Biochemist: How does a small helical protein hold on to a surface where exposed hydrophobic side chains lie among charged ones? That is the problem posed by this site on a response regulatory domain-containing protein from Nitrobacteraceae.

The target is: MASILIVDDDKVVQIFTKLMLEREGHRVTCASDGPRARHVFCNTDFDLLIIDILMPGMDGLETMKLAHQCRPEIPIIVMSGHAASPAGVSAPDLLAMSTKLGAVCRLQKPLKSAVLLSHVDRCLAPGNGSSRLH

The starting minibinder, of 75 residues, is: PRLSRRDQRTGRRLYRAFKRGEISLDDLFVRFYELFRAIIAAARAAGATERDLIEYGEQVLSVFDAGKEYLRRLN

Predicted complex (target, then binder):
């Protein structure tokens, strides 16, 4: 059992991901934006962050930066949607920026349950369960 | 709150199409996720509480799980 924070402004993604992870015995907290995520992260210990990189206003990257500053070793999974159109940022750079901010894994939306659970298990595994961005 | 009979029939129709080979397993998942999204969005628009949205989500997932169990028993 792990404590997981999900940061995504899409309520459907929040509910789907929460239900998938809770069925495996994890405790899941959701935040709809960066400011809410920052508040929750600073006041509660989490074992894993799952963050939508495509939230408005660079909000996902800023949240990752804060999390990395506060808990440098916390694993972070980034979610990406139909990734071809990052509004306001020149494109493929979002993935490169997320890697520089400590993302260890990437999930393509829509999140298939088996893929989600497999990536979560790898991020929570001790030892070499580290450091592959997909 | 309970899923409508229409939504349940849509789910069953998707499994039948997959069983007949008309859509792939990946297509089944994509269409299931679209149904999940449509049901939650409609409930939000109708003023459903967070608790109700979670309950709807659980029911949709239960329909998907029942379909997977059914397919397993046929194999």
């Amino acid at each position: 059992m792990a404590s997981i924070l999900i940061v995504d402004d899409d309520k459907v993604v929040q509910i789907f991901t929460k239900l998938m992870l809770e069925r495996e015995g994890h405790r899941v907290t959701c935040a709809s934006d960066g400011p809410r995520a920052r508040h929750v992260f600073c006041n509660t210990d989490f074992d894993l962050l799952i963050i939508d990189i495509l939230m408005p206003g660079m909000d996902g990257l800023e949240t990752m930066k804060l999390a990395h500053q506060c808990r440098p070793e916390i694993p972070i999974i980034v979610m990406s949607g139909h990734a071809a159109s990052p509004a306001g940022v020149s494109a493929p750079d979002l993935l490169a920026m997320s890697t520089k901010l400590g993302a260890v894994c990437r999930l393509q939306k829509p999140l298939k349950s088996a893929v989600l659970l497999s990536h979560v298990d790898r991020c929570l595994a001790p030892g070499n369960g580290s450091s592959r961005l997909h | 709150p309970r899923l409508s009979r229409r939504d349940q029939r849509t789910g069953r129709r998707l499994y039948r199409a997959f069983k007949r080979g008309e859509i792939s397993l990946d297509d089944l998942f994509v269409r299931f996720y679209e149904l999940f999204r449509a049901i939650i969005a409609a409930a939000r628009a109708a003023g459903a509480t967070e608790r109700d949205l979670i309950e709807y989500g659980e029911q949709v997932l239960s329909v998907f799980d029942a379909g997977k169990e059914y397919l397993r028993r046929l194999n």

Structural biologist: All the structures and binding effects here are computed predictions, not measurements. The binder's second and third helices face the target's helical Val12, Ile15, Phe16, Leu19 and Met20, plus a loop running from Pro110 to Lys112. We compare each candidate with the reference, meaning the best design so far.

Biochemist: What does the binder edit Phe29Asn do to the strength of the complex?

Structural biologist: It is predicted to strengthen it. Phe29, on helix 2, rests against the target's Pro110, Leu111 and Lys112, whereas asparagine makes no lasting contact. A smaller polar group may suit the loop's edge, though the contacts don't explain the gain. This candidate becomes the reference.

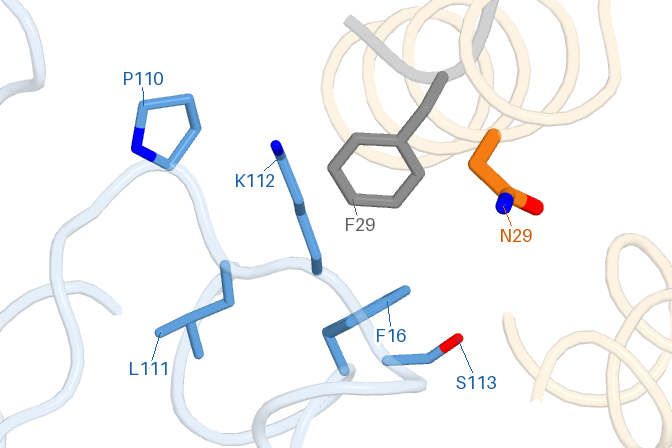
Phe29Asn, with the old side chain gray and the new one orange, beside target Phe16 and Pro110 to Ser113 in blue. These views use one predicted model apiece and draw its polar contacts as dashes; the text goes by what most predictions agree on, which may be fewer bonds.

Biochemist: How would you characterise the impact of Tyr33Val on the bound state?

Structural biologist: The modelled bound state is greatly destabilised. Tyr33, on helix 2, lies against target Phe16 and Pro110. Valine probably cannot span that gap, and no reliable binding arrangement emerges. Tyrosine stays.

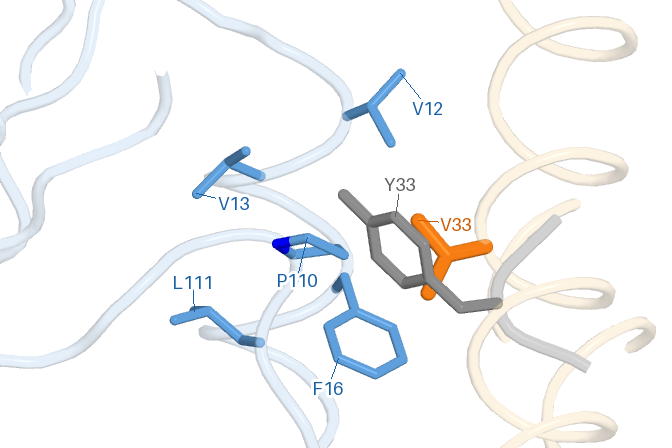
Tyr33Val among target Val12, Phe16, Pro110 and Leu111.

Biochemist: What does Leu74Ala do to binding?

Structural biologist: Nothing notable; predicted binding holds steady. Neither side chain engages the target from this end of helix 3, and the edit is not kept.

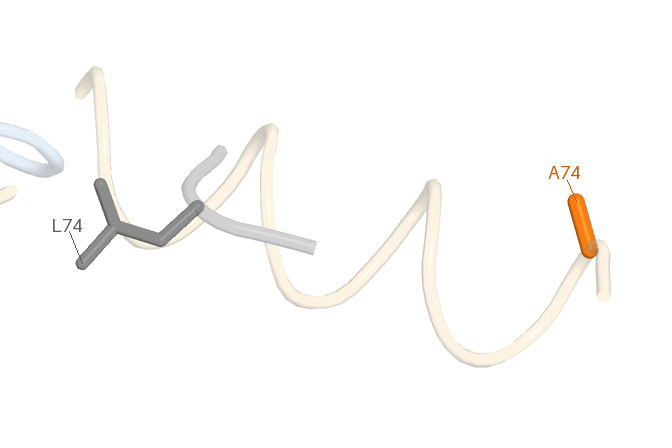
Leu74Ala, with the reference overlaid on the candidate's pose and no target residue near enough to draw.

Biochemist: Explain what Arg73Glu does to binding.

Structural biologist: It leaves computed binding about the same. The charge reverses, but neither residue has a steady target partner at this helix 3 position. The reference stands.

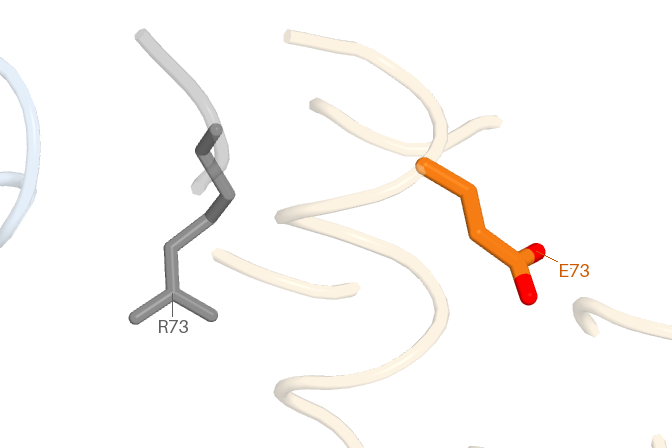
Arg73Glu, with the reference overlaid on the candidate's pose and no target residue in view.

Biochemist: Choose one label for Asp65Leu: beneficial, detrimental or neutral.

Structural biologist: Detrimental, by prediction. Asp65, on helix 3, forms a salt bridge with target Arg23. Leucine cannot pair with that charge and finds no other partner, while binder Leu61 also loses contact with Arg23. Aspartate stays.

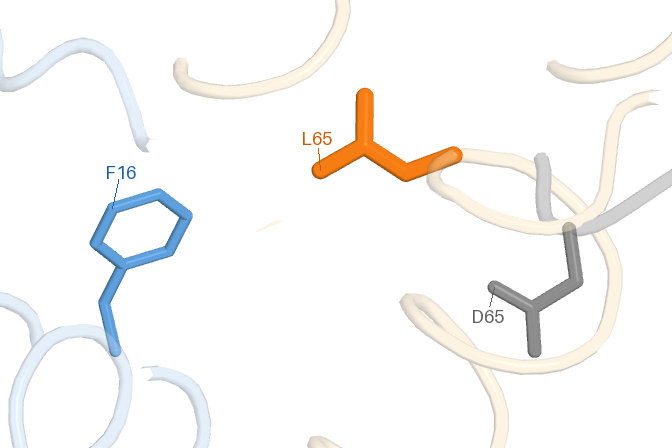
Asp65Leu with target Phe16, the reference overlaid on the candidate's pose.

Biochemist: Would Tyr33Met hurt the binder's grip on the target?

Structural biologist: Yes, it is expected to weaken binding severely. Tyrosine's packing against target Phe16 and Pro110 gives way to an uncertain placement of the binder. Methionine is longer than valine and also hydrophobic, so the flat ring or its hydroxyl probably matters. The edit is dropped.

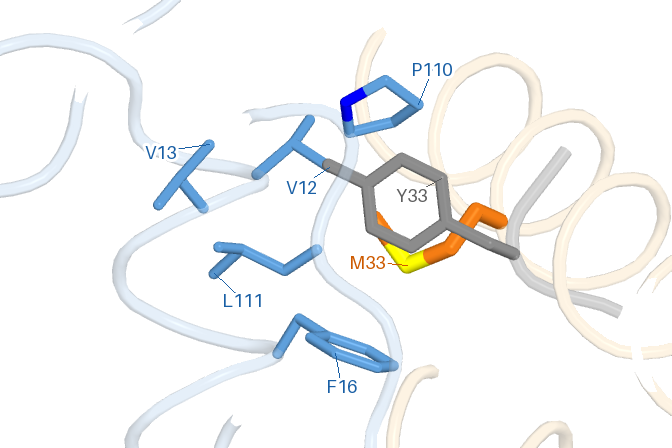
Tyr33Met among target Val12, Phe16, Pro110 and Leu111.

Biochemist: What do Phe36Ile and Glu50Arg together do to the strength of the complex?

Structural biologist: They weaken the modelled complex. Phe36, on helix 2, covers target Val12, Ile15, Phe16 and Leu19; isoleucine holds none of them. Glu50, on helix 3, pairs with target Lys11, while arginine pairs with Asp9, and the binder sits differently. Neither edit can be blamed alone, and neither is kept.

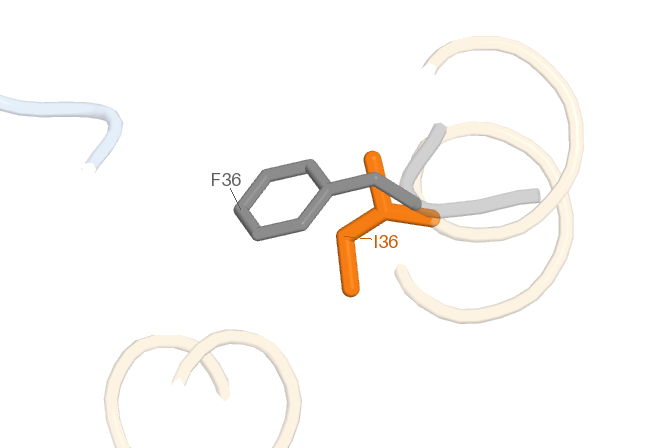
Phe36Ile, with the reference overlaid on the candidate's pose and no target residue near enough to draw.

Biochemist: How does Phe32Ile affect the bound state?

Structural biologist: It is predicted to destabilise it greatly. Phe32, on helix 2, only grazes target Phe16, yet with isoleucine the binder has no convincing placement. Branching next to the backbone may fit this helical position poorly. The reference is unchanged.

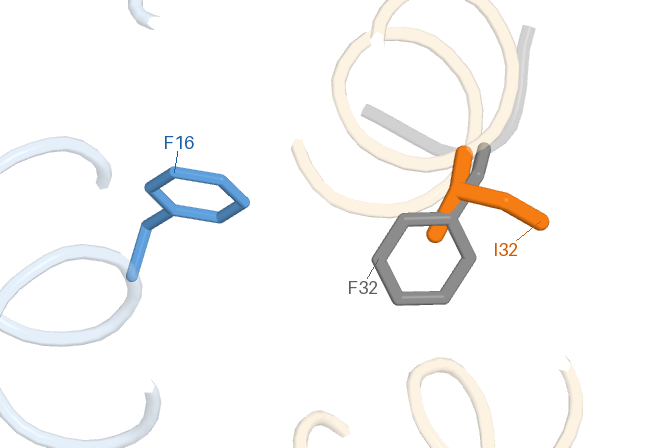
Phe32Ile beside target Phe16.

Biochemist: What does Phe32Leu do to binding?

Structural biologist: It greatly strengthens predicted binding. Leucine settles against target Phe16, which phenylalanine only brushes. Binder Asn29 gains a hydrogen bond to the target's Ser113 backbone, and binder Asp26 and Tyr33 gain packing against target Lys112 and Val12, respectively. Leucine and isoleucine are isomers, so shape or helix preference probably separates them. This is the new reference.

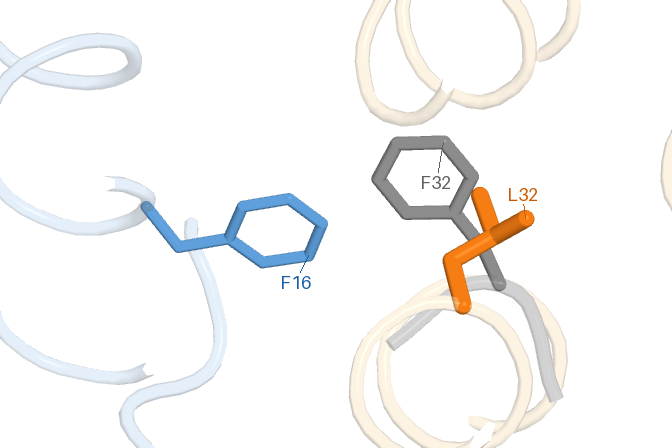
Phe32Leu beside target Phe16.

Biochemist: Explain what Arg37Ala does to binding.

Structural biologist: It sharply impairs computed binding. Arg37, on helix 2, forms a salt bridge with target Asp10 and leans on Val12. Alanine loses the bridge and scarcely reaches Val12. Binder Leu53 picks up target Ile15, but the newly gained contacts of binder Asp26, Asn29 and Leu32 disappear. Arginine, which seems to anchor the helix, stays.

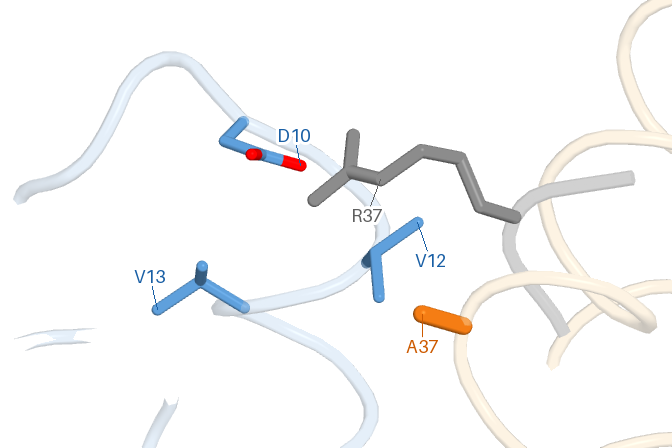
Arg37Ala beside target Asp10, Val12 and Val13.

Biochemist: Is Gly57Met beneficial, detrimental or neutral?

Structural biologist: Strongly detrimental in the predictions. Gly57, on helix 3, skims target Ile15, Phe16 and Leu19. Methionine yields no dependable pose, perhaps because the helix passes too close to admit a side chain. Glycine stays.

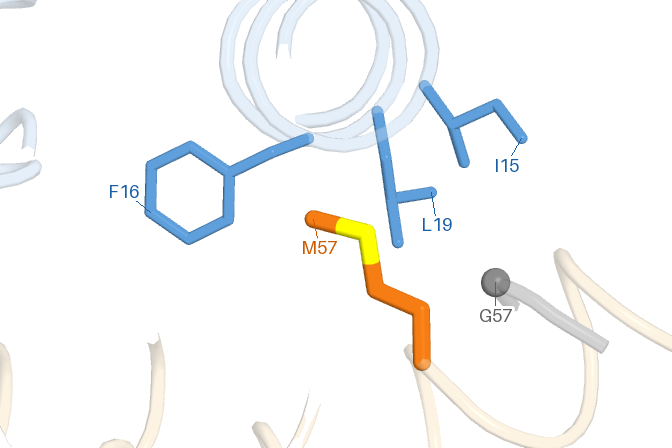
Gly57Met facing target Ile15, Phe16 and Leu19.

Biochemist: Would Tyr33Asp with Glu58Asp hurt the binder's grip?

Structural biologist: Yes, predicted binding is far weaker. Tyr33 now nestles among target Val12, Phe16, Met20, Pro110 and Leu111, hydrogen bonding to the Leu111 backbone. Glu58, on helix 3, meets target Leu19 and pairs with Arg23. The candidate cannot be placed reliably. Burying a charge and shortening an acid could each contribute; both edits are dropped.

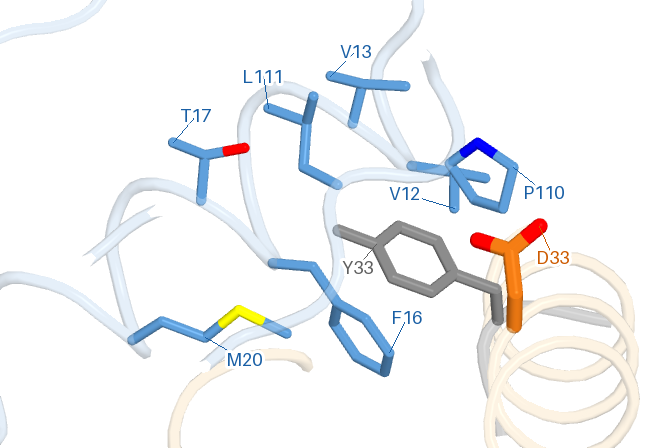
Tyr33Asp, with the candidate overlaid on the reference's pose, near target Val12, Phe16, Met20, Pro110 and Leu111.

Biochemist: What does Arg44Ser do to the strength of the complex?

Structural biologist: It greatly weakens the computed complex. Both residues merely brush target Lys11 from helix 2, so local contacts don't explain it. Binder Phe36, Ile40 and Leu53 gain contacts while Asp26, Asn29 and Leu32 lose some, suggesting a shift across the interface. Arginine stays.

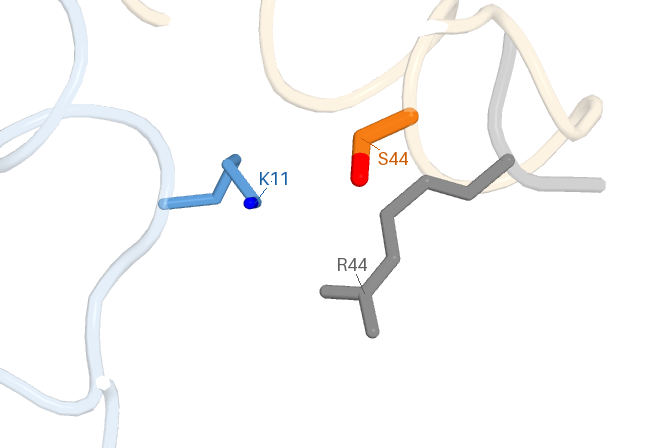
Arg44Ser beside target Lys11.

Biochemist: How would you characterise the bound state with Asp65Asn?

Structural biologist: Severely destabilised, as modelled. Asp65 both packs and forms a salt bridge with target Arg23; with asparagine, no clear binding mode appears. Similar size is not enough, which, alongside the leucine result, points to the charge. The reference stands.

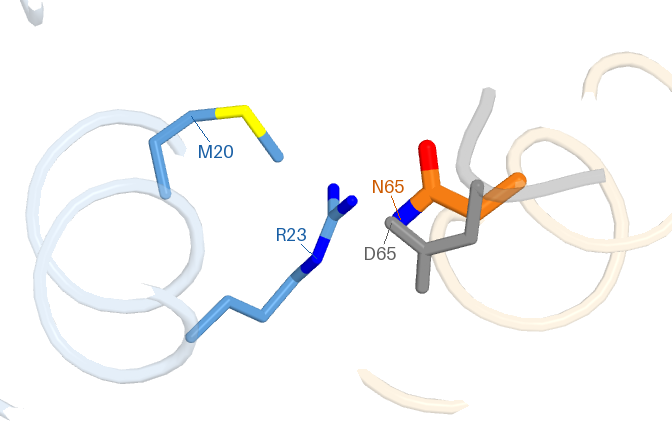
Asp65Asn near target Met20 and Arg23.

Biochemist: What does Gly57Ser do to binding?

Structural biologist: It weakens predicted binding drastically. Glycine's close approach to target Ile15, Phe16 and Leu19 again gives way to an uncertain pose. Even a small side chain seems too much, so glycine remains.

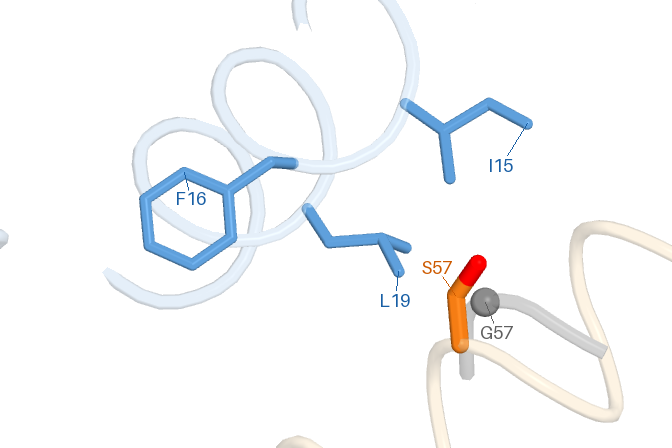
Gly57Ser facing target Ile15, Phe16 and Leu19.

Biochemist: Explain what Val60Trp does to binding.

Structural biologist: It is expected to impair binding heavily. Val60, on helix 3, sits against target Phe16. Tryptophan leaves the binder without a trustworthy placement, plausibly through crowding. Valine stays.

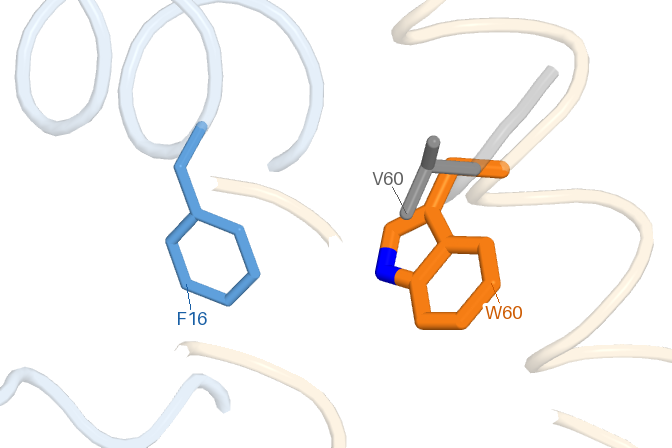
Val60Trp beside target Phe16.

Biochemist: Choose a label for Glu34Tyr with Ile40Val: beneficial, detrimental or neutral.

Structural biologist: Beneficial, by prediction. Both lie on helix 2. Glu34 has no steady partner, whereas tyrosine rests on target Pro110, as aromatic rings often do on proline. Valine keeps isoleucine's contact with target Val12 but gives up Lys11. Binder Leu53 regains target Ile15, while Leu32 loses its packing with target Phe16, and Tyr33 loses target Met20 and its backbone hydrogen bond. Neither edit earns the credit alone, and both are kept.

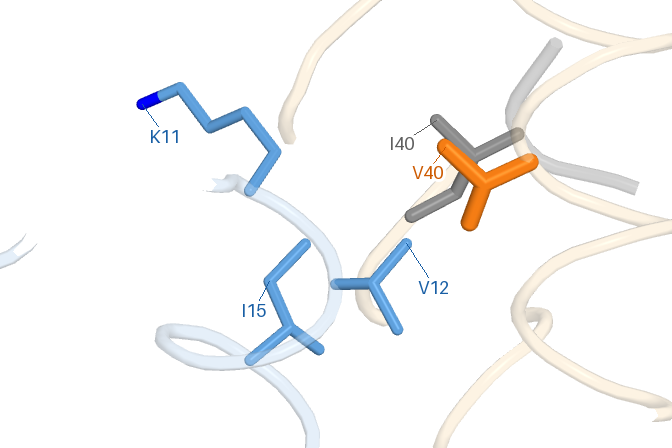
Ile40Val beside target Lys11, Val12 and Ile15.

Biochemist: Which candidate ranks highest overall?

Structural biologist: That one, carrying Phe29Asn, Phe32Leu, Glu34Tyr and Ile40Val. Its predicted binding is far better than the starting design's, and its interface is confidently modelled.

Its sequence is: PRLSRRDQRTGRRLYRAFKRGEISLDDLNVRLYYLFRAIVAAARAAGATERDLIEYGEQVLSVFDAGKEYLRRLN

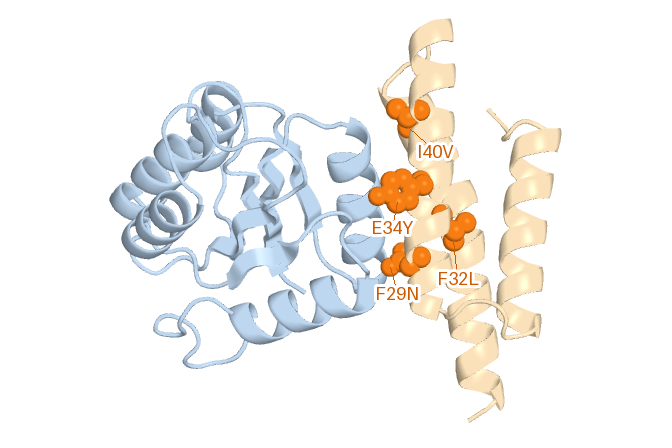
The whole final complex, with the target pale blue, the binder pale orange and side chains that differ from the start as orange spheres.

Biochemist: So what does this target want from a binder?

Structural biologist: The predictions favor a closely fitted hydrophobic centre. Binder Tyr33 and Phe36 supply aromatic rings around target Val12 and Phe16, while Val40, Leu53, Ile54 and Leu61 add aliphatic packing along the same target helix. They favor leucine at binder position 32, glycine at 57 and valine over tryptophan at 60. Near the target's loop, they favor polar Asn29, and Tyr34 when accompanied by Val40.

Around that centre, they favor complementary charges: binder Arg37 with target Asp10, Glu50 with target Lys11, and Glu58 and Asp65 with target Arg23. Binder Arg44 is also worth keeping, although its role is unclear.

They argue against removing the binder's ring at 33, putting isoleucine at 32, adding bulk at 57 or 60, neutralising 37 or 65, or combining Phe36Ile with Glu50Arg. The edits at 73 and 74, away from the interface, make little predicted difference.